User: How can a nanobody grip a site where greasy side chains sit right beside acidic ones that need polar partners? The target is small ribosomal subunit protein bS6 from Eubacteriales.

Target sequence: MNQYEIALVVSAQLTDEDRAAVVEQVKNYIVKYEGTIVEVEEWGKRRLAYEIRKQNEGYYYFIKAQSNPTMPVELEKNLRIMMETVLRYLIVREGE

Starting nanobody: EVQLVESGGGLVQAGGSLRLSCVASGITSLSPSMAWYRQPPGNERDWVATIHEDLILYADSVKGRFTVSRDNAKNTLYLQMNSLEPEDTATYYCWDSERRIWGQGTLVTVSS

The predicted pose of the binder on its target:
């Protein structure tokens, strides 16, 4: 079992409810691929270091999960086809 | 070869409605992630709405007025546009997020 942190930058063009729905969908994928959600942090709206899809701001979420190594591979396949709503993502393996 | 063909655009009075269709050919099923974009005259293409599996999301400017749906049996994505405003005037494009392909676009003109 590995520990991962999934950083998400979600579009500011969405309503609050729709942003929450995007985050819930990402969490559902993590669980679908046999991950366990440990923690979800919401950092709110932040200025982006670079413009992404004509947006200079996005909402930051950090999800900590435990899983085997197949979860992040499968999750990324889904995240990259959600680019209209998930502007950026980064999956980092933590610890050992 | 997969192709996306939009239809249903035209001239409509403000307050009116239109239903756009995007028919996908060369595939057995629609991508789980499809979207509608629009390009107003003289402007950049803007995101309008996305359907990702059962998750349907809208740009704030159209939420409550536009509805996305799909018919997998017909490989067709729909955009129902209600309470149209002159600001909705644009060429509307269908986008397959998985295959990274665009349709040719369909022009919607909303007169006041």
């Amino acid at each position: 079992m590995n520990q991962y942190e999934i950083a998400l930058v979600v579009s500011a063009q969405l309503t609050d409810e729709d942003r929450a729905a995007v985050v819930e969908q990402v969490k559902n994928y993590i669980v679908k691929y046999e991950g366990t959600i440990v923690e979800v942090e919401e950092w709110g709206k932040r200025r982006l270091a670079y413009e992404i899809r004509k947006q200079n701001e996005g909402y930051y979420y950090f999800i900590k999960a435990q899983s085997n190594p197949t979860m992040p591979v499968e999750l990324e396949k889904n995240l990259r086809i959600m680019m209209e709503t998930v502007l950026r993502y980064l999956i980092v393996r933590e610890g050992e | 070869e997969v192709q996306l063909v939009e239809s249903g655009g035209g001239l409509v009075q403000a307050g009116g409605s239109l239903r756009l269709s995007c028919v996908a050919s060369g595939i057995t099923s629609l991508s789980p992630s499809m979207a509608w974009y629009r390009q107003p005259p003289g402007n950049e293409r803007d995101w309008v709405a996305t359907i990702h599996e059962d998750l349907i999301l809208y740009a704030d400017s159209v939420k409550g007025r536009f509805t996305v749906s799909r018919d997998n049996a017909k490989n067709t994505l729909y955009l129902q546009m209600n309470s149209l405003e002159p600001e909705d005037t644009a060429t509307y494009y269908c986008w397959d997020s998985e295959r990274r392909i665009w349709g040719q676009g369909t022009l919607v003109t909303v007169s006041s």

Expert: The starting design uses both kinds of chemistry. With each chain numbered sequentially, not by an antibody scheme, binder Trp95 and Ser97 hydrogen-bond to target Glu84, and binder Ser33 to the backbone of target Ile81. Binder His52 and Glu53 hydrogen-bond to target Tyr29, while binder Leu55 and Leu57 lie against a target helix. However credible they seem, all structures and binding outcomes here are computed, not measured.

User: How does the Ser97 to Ile mutant stack up against the starting design?

Expert: Far behind it in predicted binding. This CDR3 serine hydrogen-bonds to target Glu84, and the mutant has no reliable pose. Isoleucine probably crowds the carboxylate while offering it no donor.

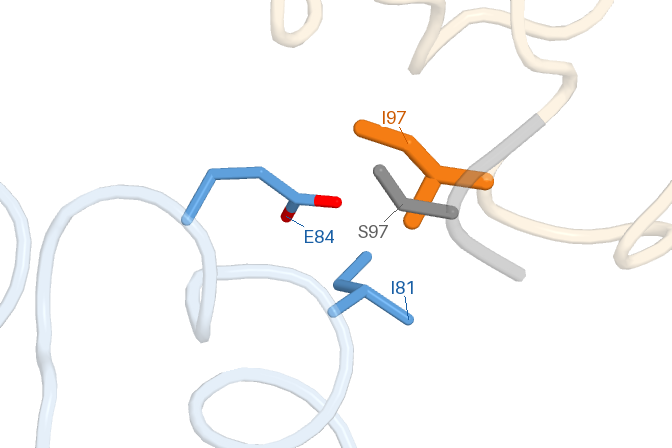
Ser97 to Ile near target Ile81 and Glu84, with the old side chain gray, the new one orange and target residues blue. Throughout, dashed lines are the polar contacts of just the one model drawn; the discussion ignores those that don't recur across predictions.

User: Good or bad for binding: His52 to Thr with Trp95 to Tyr?

Expert: Very bad, the prediction says. His52 in CDR2 bonds to target Tyr29 and touches Ile81 and Met82, while Trp95 in CDR3 bonds to target Glu84. The smaller replacements may fall short of those partners, but the mutant's placement is uncertain and neither mutation can be blamed alone.

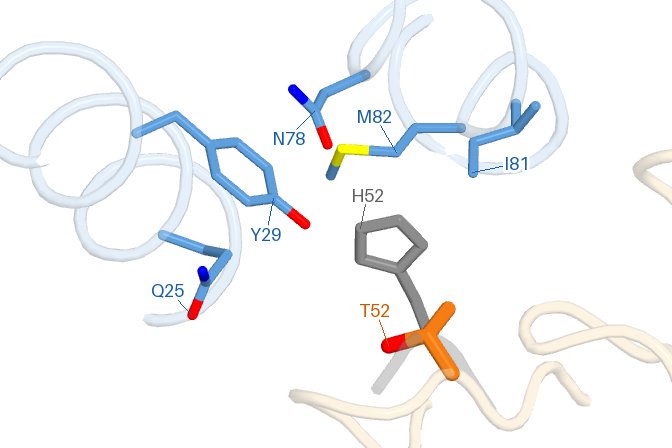
His52 to Thr beside target Tyr29, Ile81 and Met82.

User: Is Glu53 to Val beneficial, detrimental or neutral?

Expert: Neutral, as modelled, so the starting design stays. This CDR2 glutamate bonds to and rests against target Tyr29, which valine only grazes. That contact appears to contribute little.

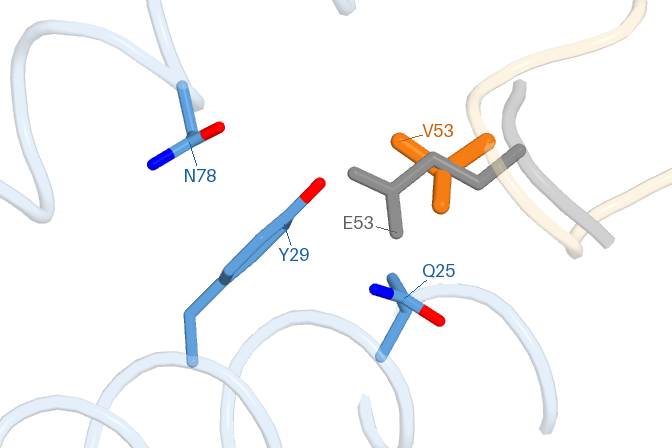
Glu53 to Val near target Gln25, Tyr29 and Asn78.

User: Would Leu55 to Tyr help or hurt the interaction?

Expert: It is expected to hurt greatly. Leu55 in CDR2 fits against Ala21, Val22 and Gln25 on the target helix. No dependable pose emerges with tyrosine, whose ring may be too large there.

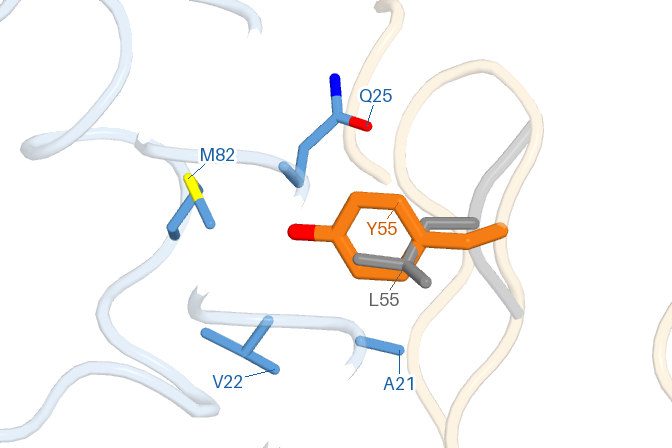
Leu55 to Tyr beside target Ala21, Val22 and Gln25.

User: How does Tyr58 to His compare with the starting design?

Expert: Ahead of it in predicted binding, so it becomes the current lead. Both CDR2 rings only skim target Leu14 and Asp18, and histidine also brushes Gln13. The benefit may be indirect, since binder Lys63 gains a salt bridge to target Glu17 and packing against Asp18.

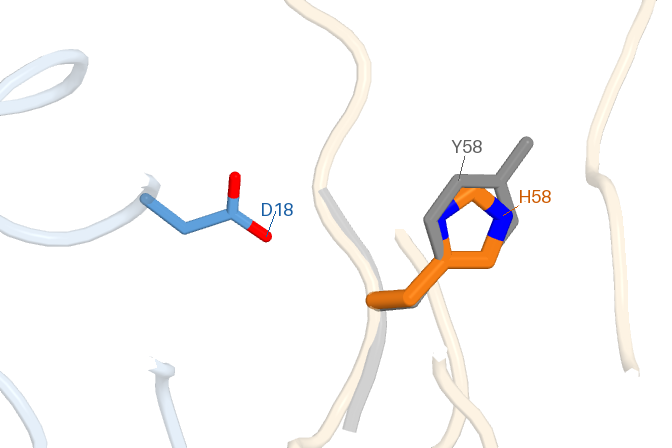
Tyr58 to His beside target Asp18.

User: Is His52 to Leu good or bad for binding?

Expert: Very bad, by prediction. Leucine keeps the packing against target Ile81 and Met82 but cannot bond to Tyr29, and binder Leu55 loses target Val22. Hydrophobic contact alone seems a poor substitute for histidine's flat, polar ring.

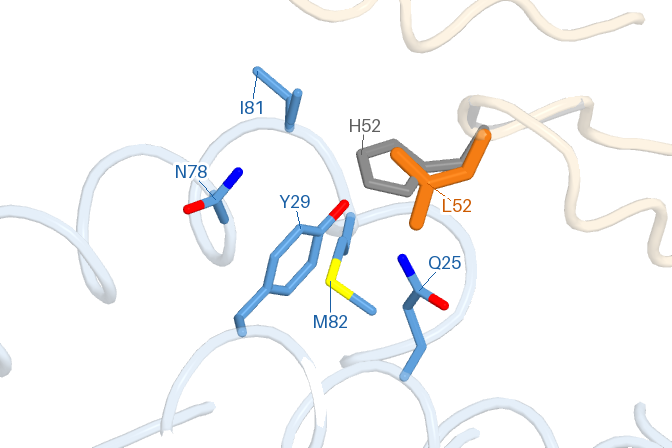
His52 to Leu among target Tyr29, Ile81 and Met82.

User: Choose one label for Leu55 to Ile: beneficial, detrimental or neutral.

Expert: Strongly detrimental, as computed. Leucine's fit against target Ala21, Val22 and Gln25 gives way to an uncertain pose. The two residues are isomers, so the trouble is probably shape, as isoleucine branches closer to the backbone.

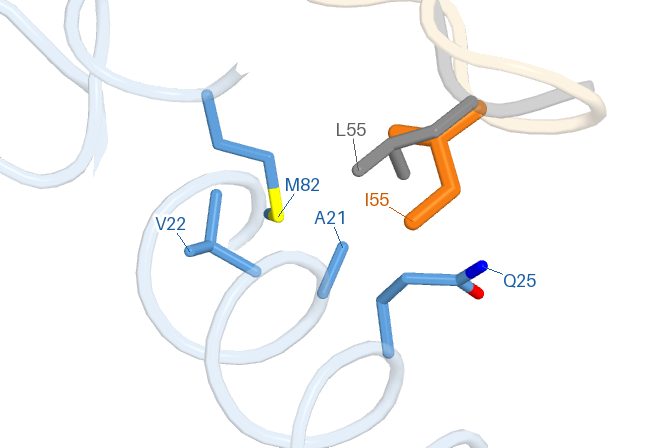
Leu55 to Ile near target Ala21, Val22 and Gln25.

User: Does Leu57 to Tyr help or hurt?

Expert: It hurts predicted binding. Tyrosine keeps this CDR2 position's contacts with target Asp18, Val22 and Thr85, adding Ala21 and a hydrogen bond to Gln25. However, binder Leu55 loses target Ala21 and Val22, and binder Trp47 loses target Thr85. The ring seems to gain at its neighbours' expense.

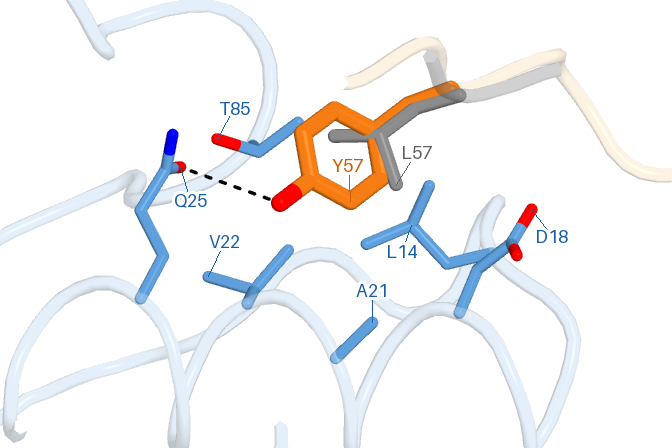
Leu57 to Tyr among target Asp18, Ala21, Val22, Gln25 and Thr85.

User: Where does Glu53 to Asp with Ile56 to Lys stand against the current lead?

Expert: Roughly level in predicted binding, so neither is kept. Aspartate retains the bond to target Tyr29 without the packing, and neither residue at CDR2 position 56 steadily touches the target. Other shifts may cancel out: binder His52 trades its Tyr29 bond and Ile81 contact for a backbone bond to target Gln25, and binder Glu44 gains a salt bridge to target Lys54.

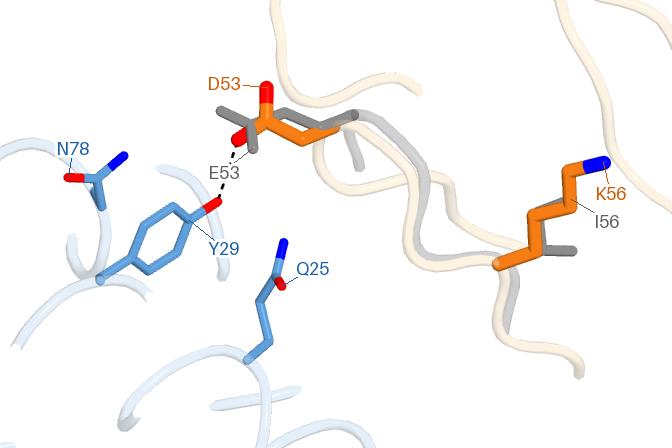
Glu53 to Asp and Ile56 to Lys, with target Gln25, Tyr29 and Asn78.

User: Good or bad for binding: Ser33 to Arg?

Expert: Very bad, as modelled. This CDR1 arginine keeps serine's bond to the target Ile81 backbone and adds Met82 packing, a Glu84 salt bridge and a Thr85 bond. Yet binder His52 loses its hold on target Tyr29 and Ile81, and binder Tyr37 its packing against target Glu84. Making room for arginine probably costs more than its contacts repay.

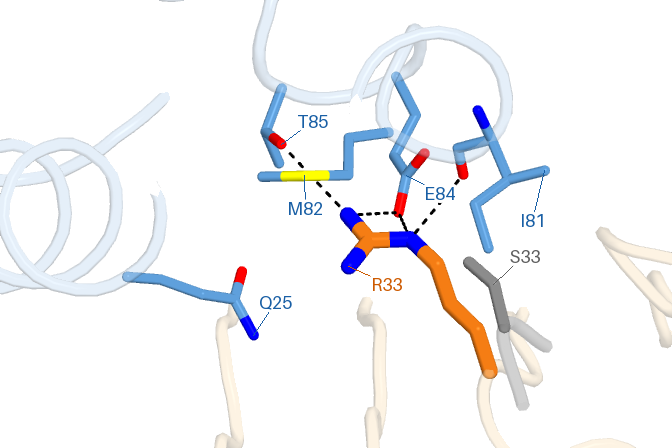
Ser33 to Arg among target Ile81, Met82, Glu84 and Thr85.

User: Would you call Ser97 to Trp beneficial, detrimental or neutral?

Expert: Highly detrimental in the prediction. The hydroxyl that bonds to target Glu84 is gone, and the complex cannot be placed with confidence. Tryptophan can donate a hydrogen bond too, so size or geometry is the likely obstacle.

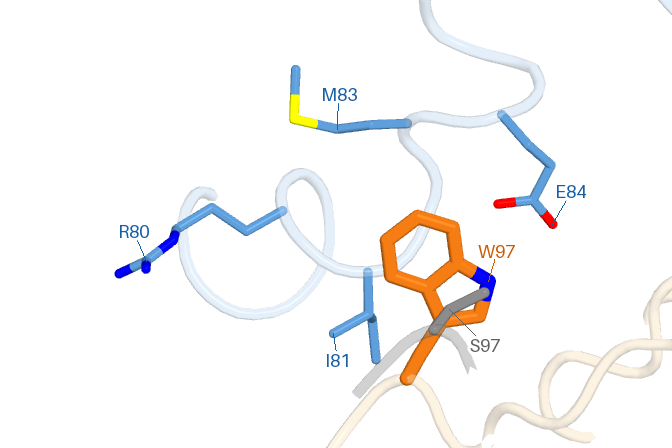
Ser97 to Trp near target Arg80, Ile81, Met83 and Glu84.

User: Would Ser33 to Tyr help or hurt?

Expert: It is predicted to hurt badly. Serine nestles against target Ile81 and bonds to its backbone, whereas tyrosine yields no trustworthy pose. Its ring presumably carries the hydroxyl too far out.

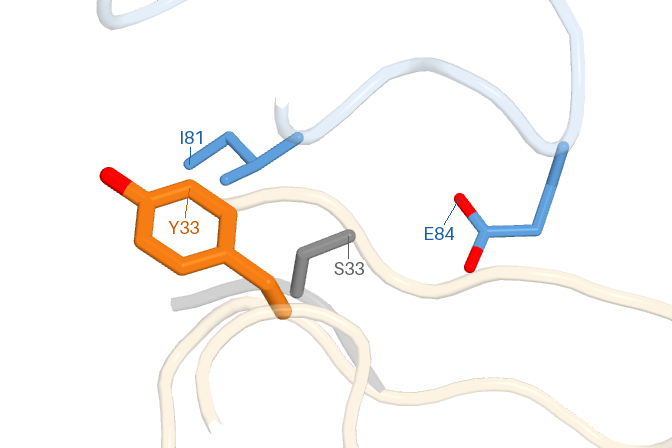
Ser33 to Tyr beside target Ile81 and Glu84.

User: How does Ala35 to Lys with Glu53 to Trp stack up against the current lead?

Expert: Far behind it in computed binding. Ala35 in CDR1 lightly touches target Glu84, and Glu53 bonds to target Tyr29. Lysine might pair with the acid, but no clear pose results. Added bulk at either position could be responsible.

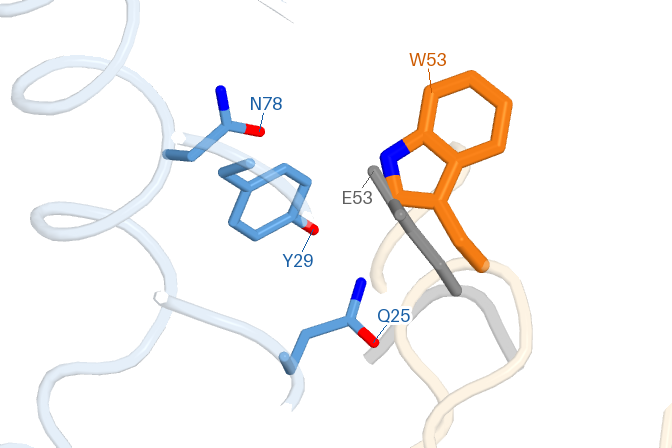
Glu53 to Trp near target Gln25, Tyr29 and Asn78.

User: Is Pro32 to Ile with Ile56 to Pro good or bad?

Expert: Good for predicted binding, and both join the current lead. In CDR1, Ile32 presses on target Ile81, which proline hardly reaches. Position 56 still has no steady contact, though proline may stiffen CDR2. Binder Tyr37 gains a bond to target Glu84 and binder Glu44 a salt bridge to target Lys54, while binder Lys63 loses its bridge to target Glu17. The credit belongs to the pair.

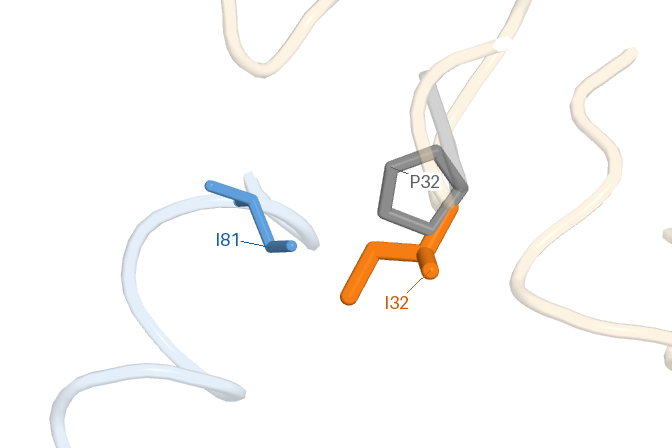
Pro32 to Ile beside target Ile81.

User: Which label fits Glu53 to Asp alone: beneficial, detrimental or neutral?

Expert: Beneficial, as predicted, and it is carried forward. Both acids bond to and lie against target Tyr29, and binder Ile32 loses its packing against target Ile81, so the contacts do not explain the gain. The earlier level result involves Lys56 and a different lead.

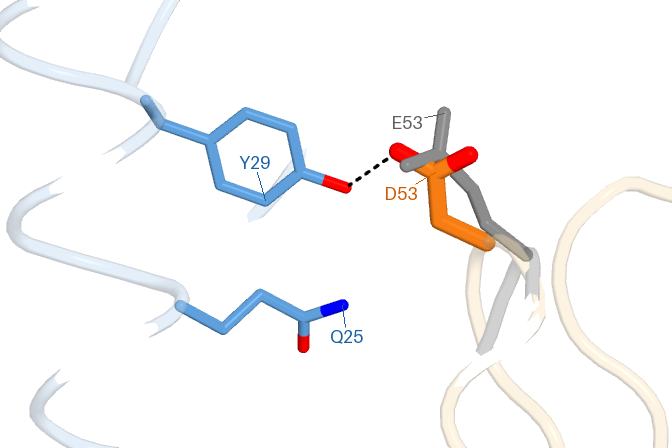
Glu53 to Asp beside target Gln25 and Tyr29.

User: Does Glu98 to Thr help or hurt?

Expert: Neither, really, in the prediction, so Glu98 stays. Both side chains at this CDR3 position merely brush target Ile81, which may be why the charge matters little.

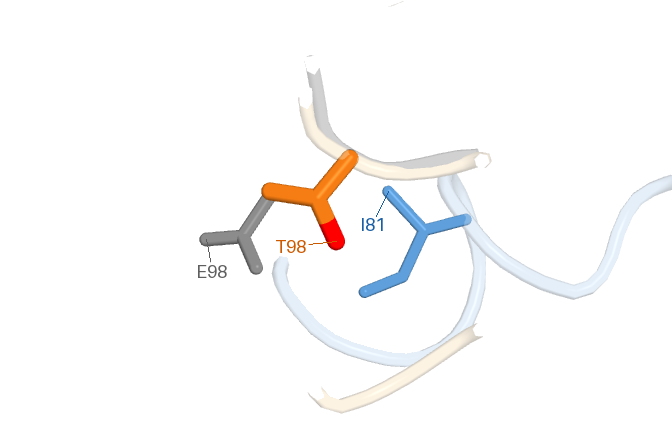
Glu98 to Thr near target Ile81.

User: How does Asp53 to Gly compare with the current lead?

Expert: Roughly level in modelled binding, and Asp53 remains. Glycine gives up the bond and packing with target Tyr29, and binder His52 loses its backbone bond to target Gln25, while binder Glu98 settles against target Ile81. Contact from position 53 again looks dispensable.

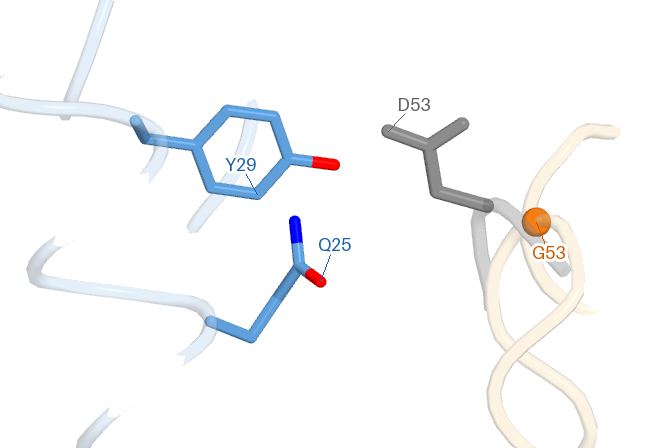
Asp53 to Gly near target Gln25 and Tyr29.

User: Good or bad for binding: Ser33 to Met?

Expert: Very bad, as computed. Methionine lacks serine's hydroxyl for bonding to the target Ile81 backbone, and its pose is unresolved. Together with arginine and tyrosine, it suggests there is little room here.

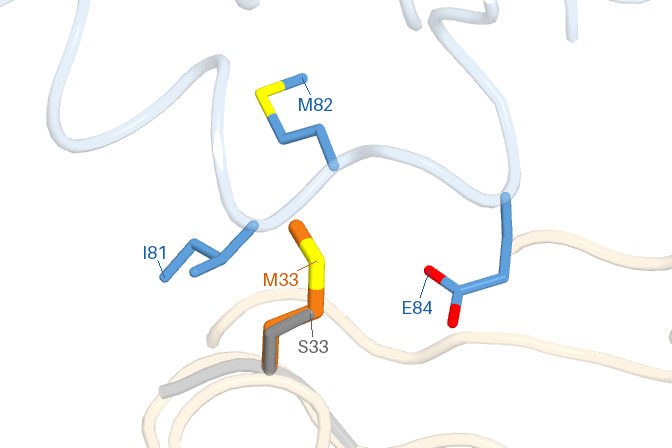
Ser33 to Met laid onto the earlier design's pose, with target Ile81, Met82 and Glu84.

User: Which design is best overall?

Expert: The one carrying Pro32 to Ile, Glu53 to Asp, Ile56 to Pro and Tyr58 to His. Its predicted binding is far better than the start's, and its interface is confidently modelled.

Final nanobody: EVQLVESGGGLVQAGGSLRLSCVASGITSLSISMAWYRQPPGNERDWVATIHDDLPLHADSVKGRFTVSRDNAKNTLYLQMNSLEPEDTATYYCWDSERRIWGQGTLVTVSS

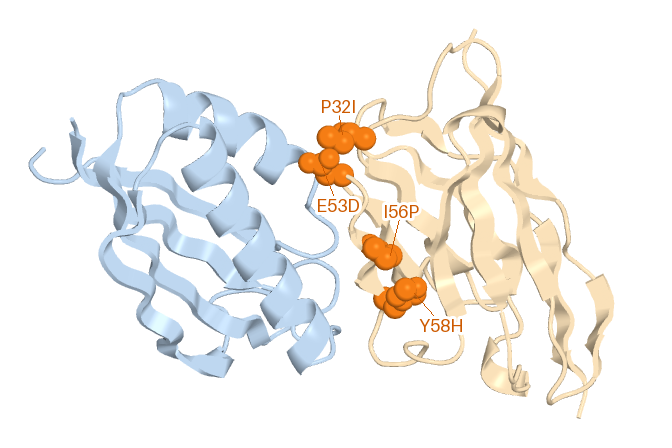
The final complex, with the target pale blue, the binder pale orange and side chains that differ from the start as orange spheres.

User: What does this target want from a binder?

Expert: The predictions favor hydrogen-bond donors around target Glu84, supplied by binder Tyr37, Trp95 and a small Ser97. They favor a compact Ser33 at the target Ile81 backbone, and His52's polar ring between target Tyr29, Ile81 and Met82. Along the target helix they prefer leucines at binder positions 55 and 57, with binder Trp47 covering target Leu14 and Thr85 nearby and binder Lys63 pairing with target Asp18.

They disfavor bulk at binder positions 33 and 97, leucine at 52, isoleucine at 55 and tyrosine at 55 or 57, even when new contacts form. The predicted gains come from the rim, at positions 53 and 58 and the pair 32 and 56, with the central side chains left in place.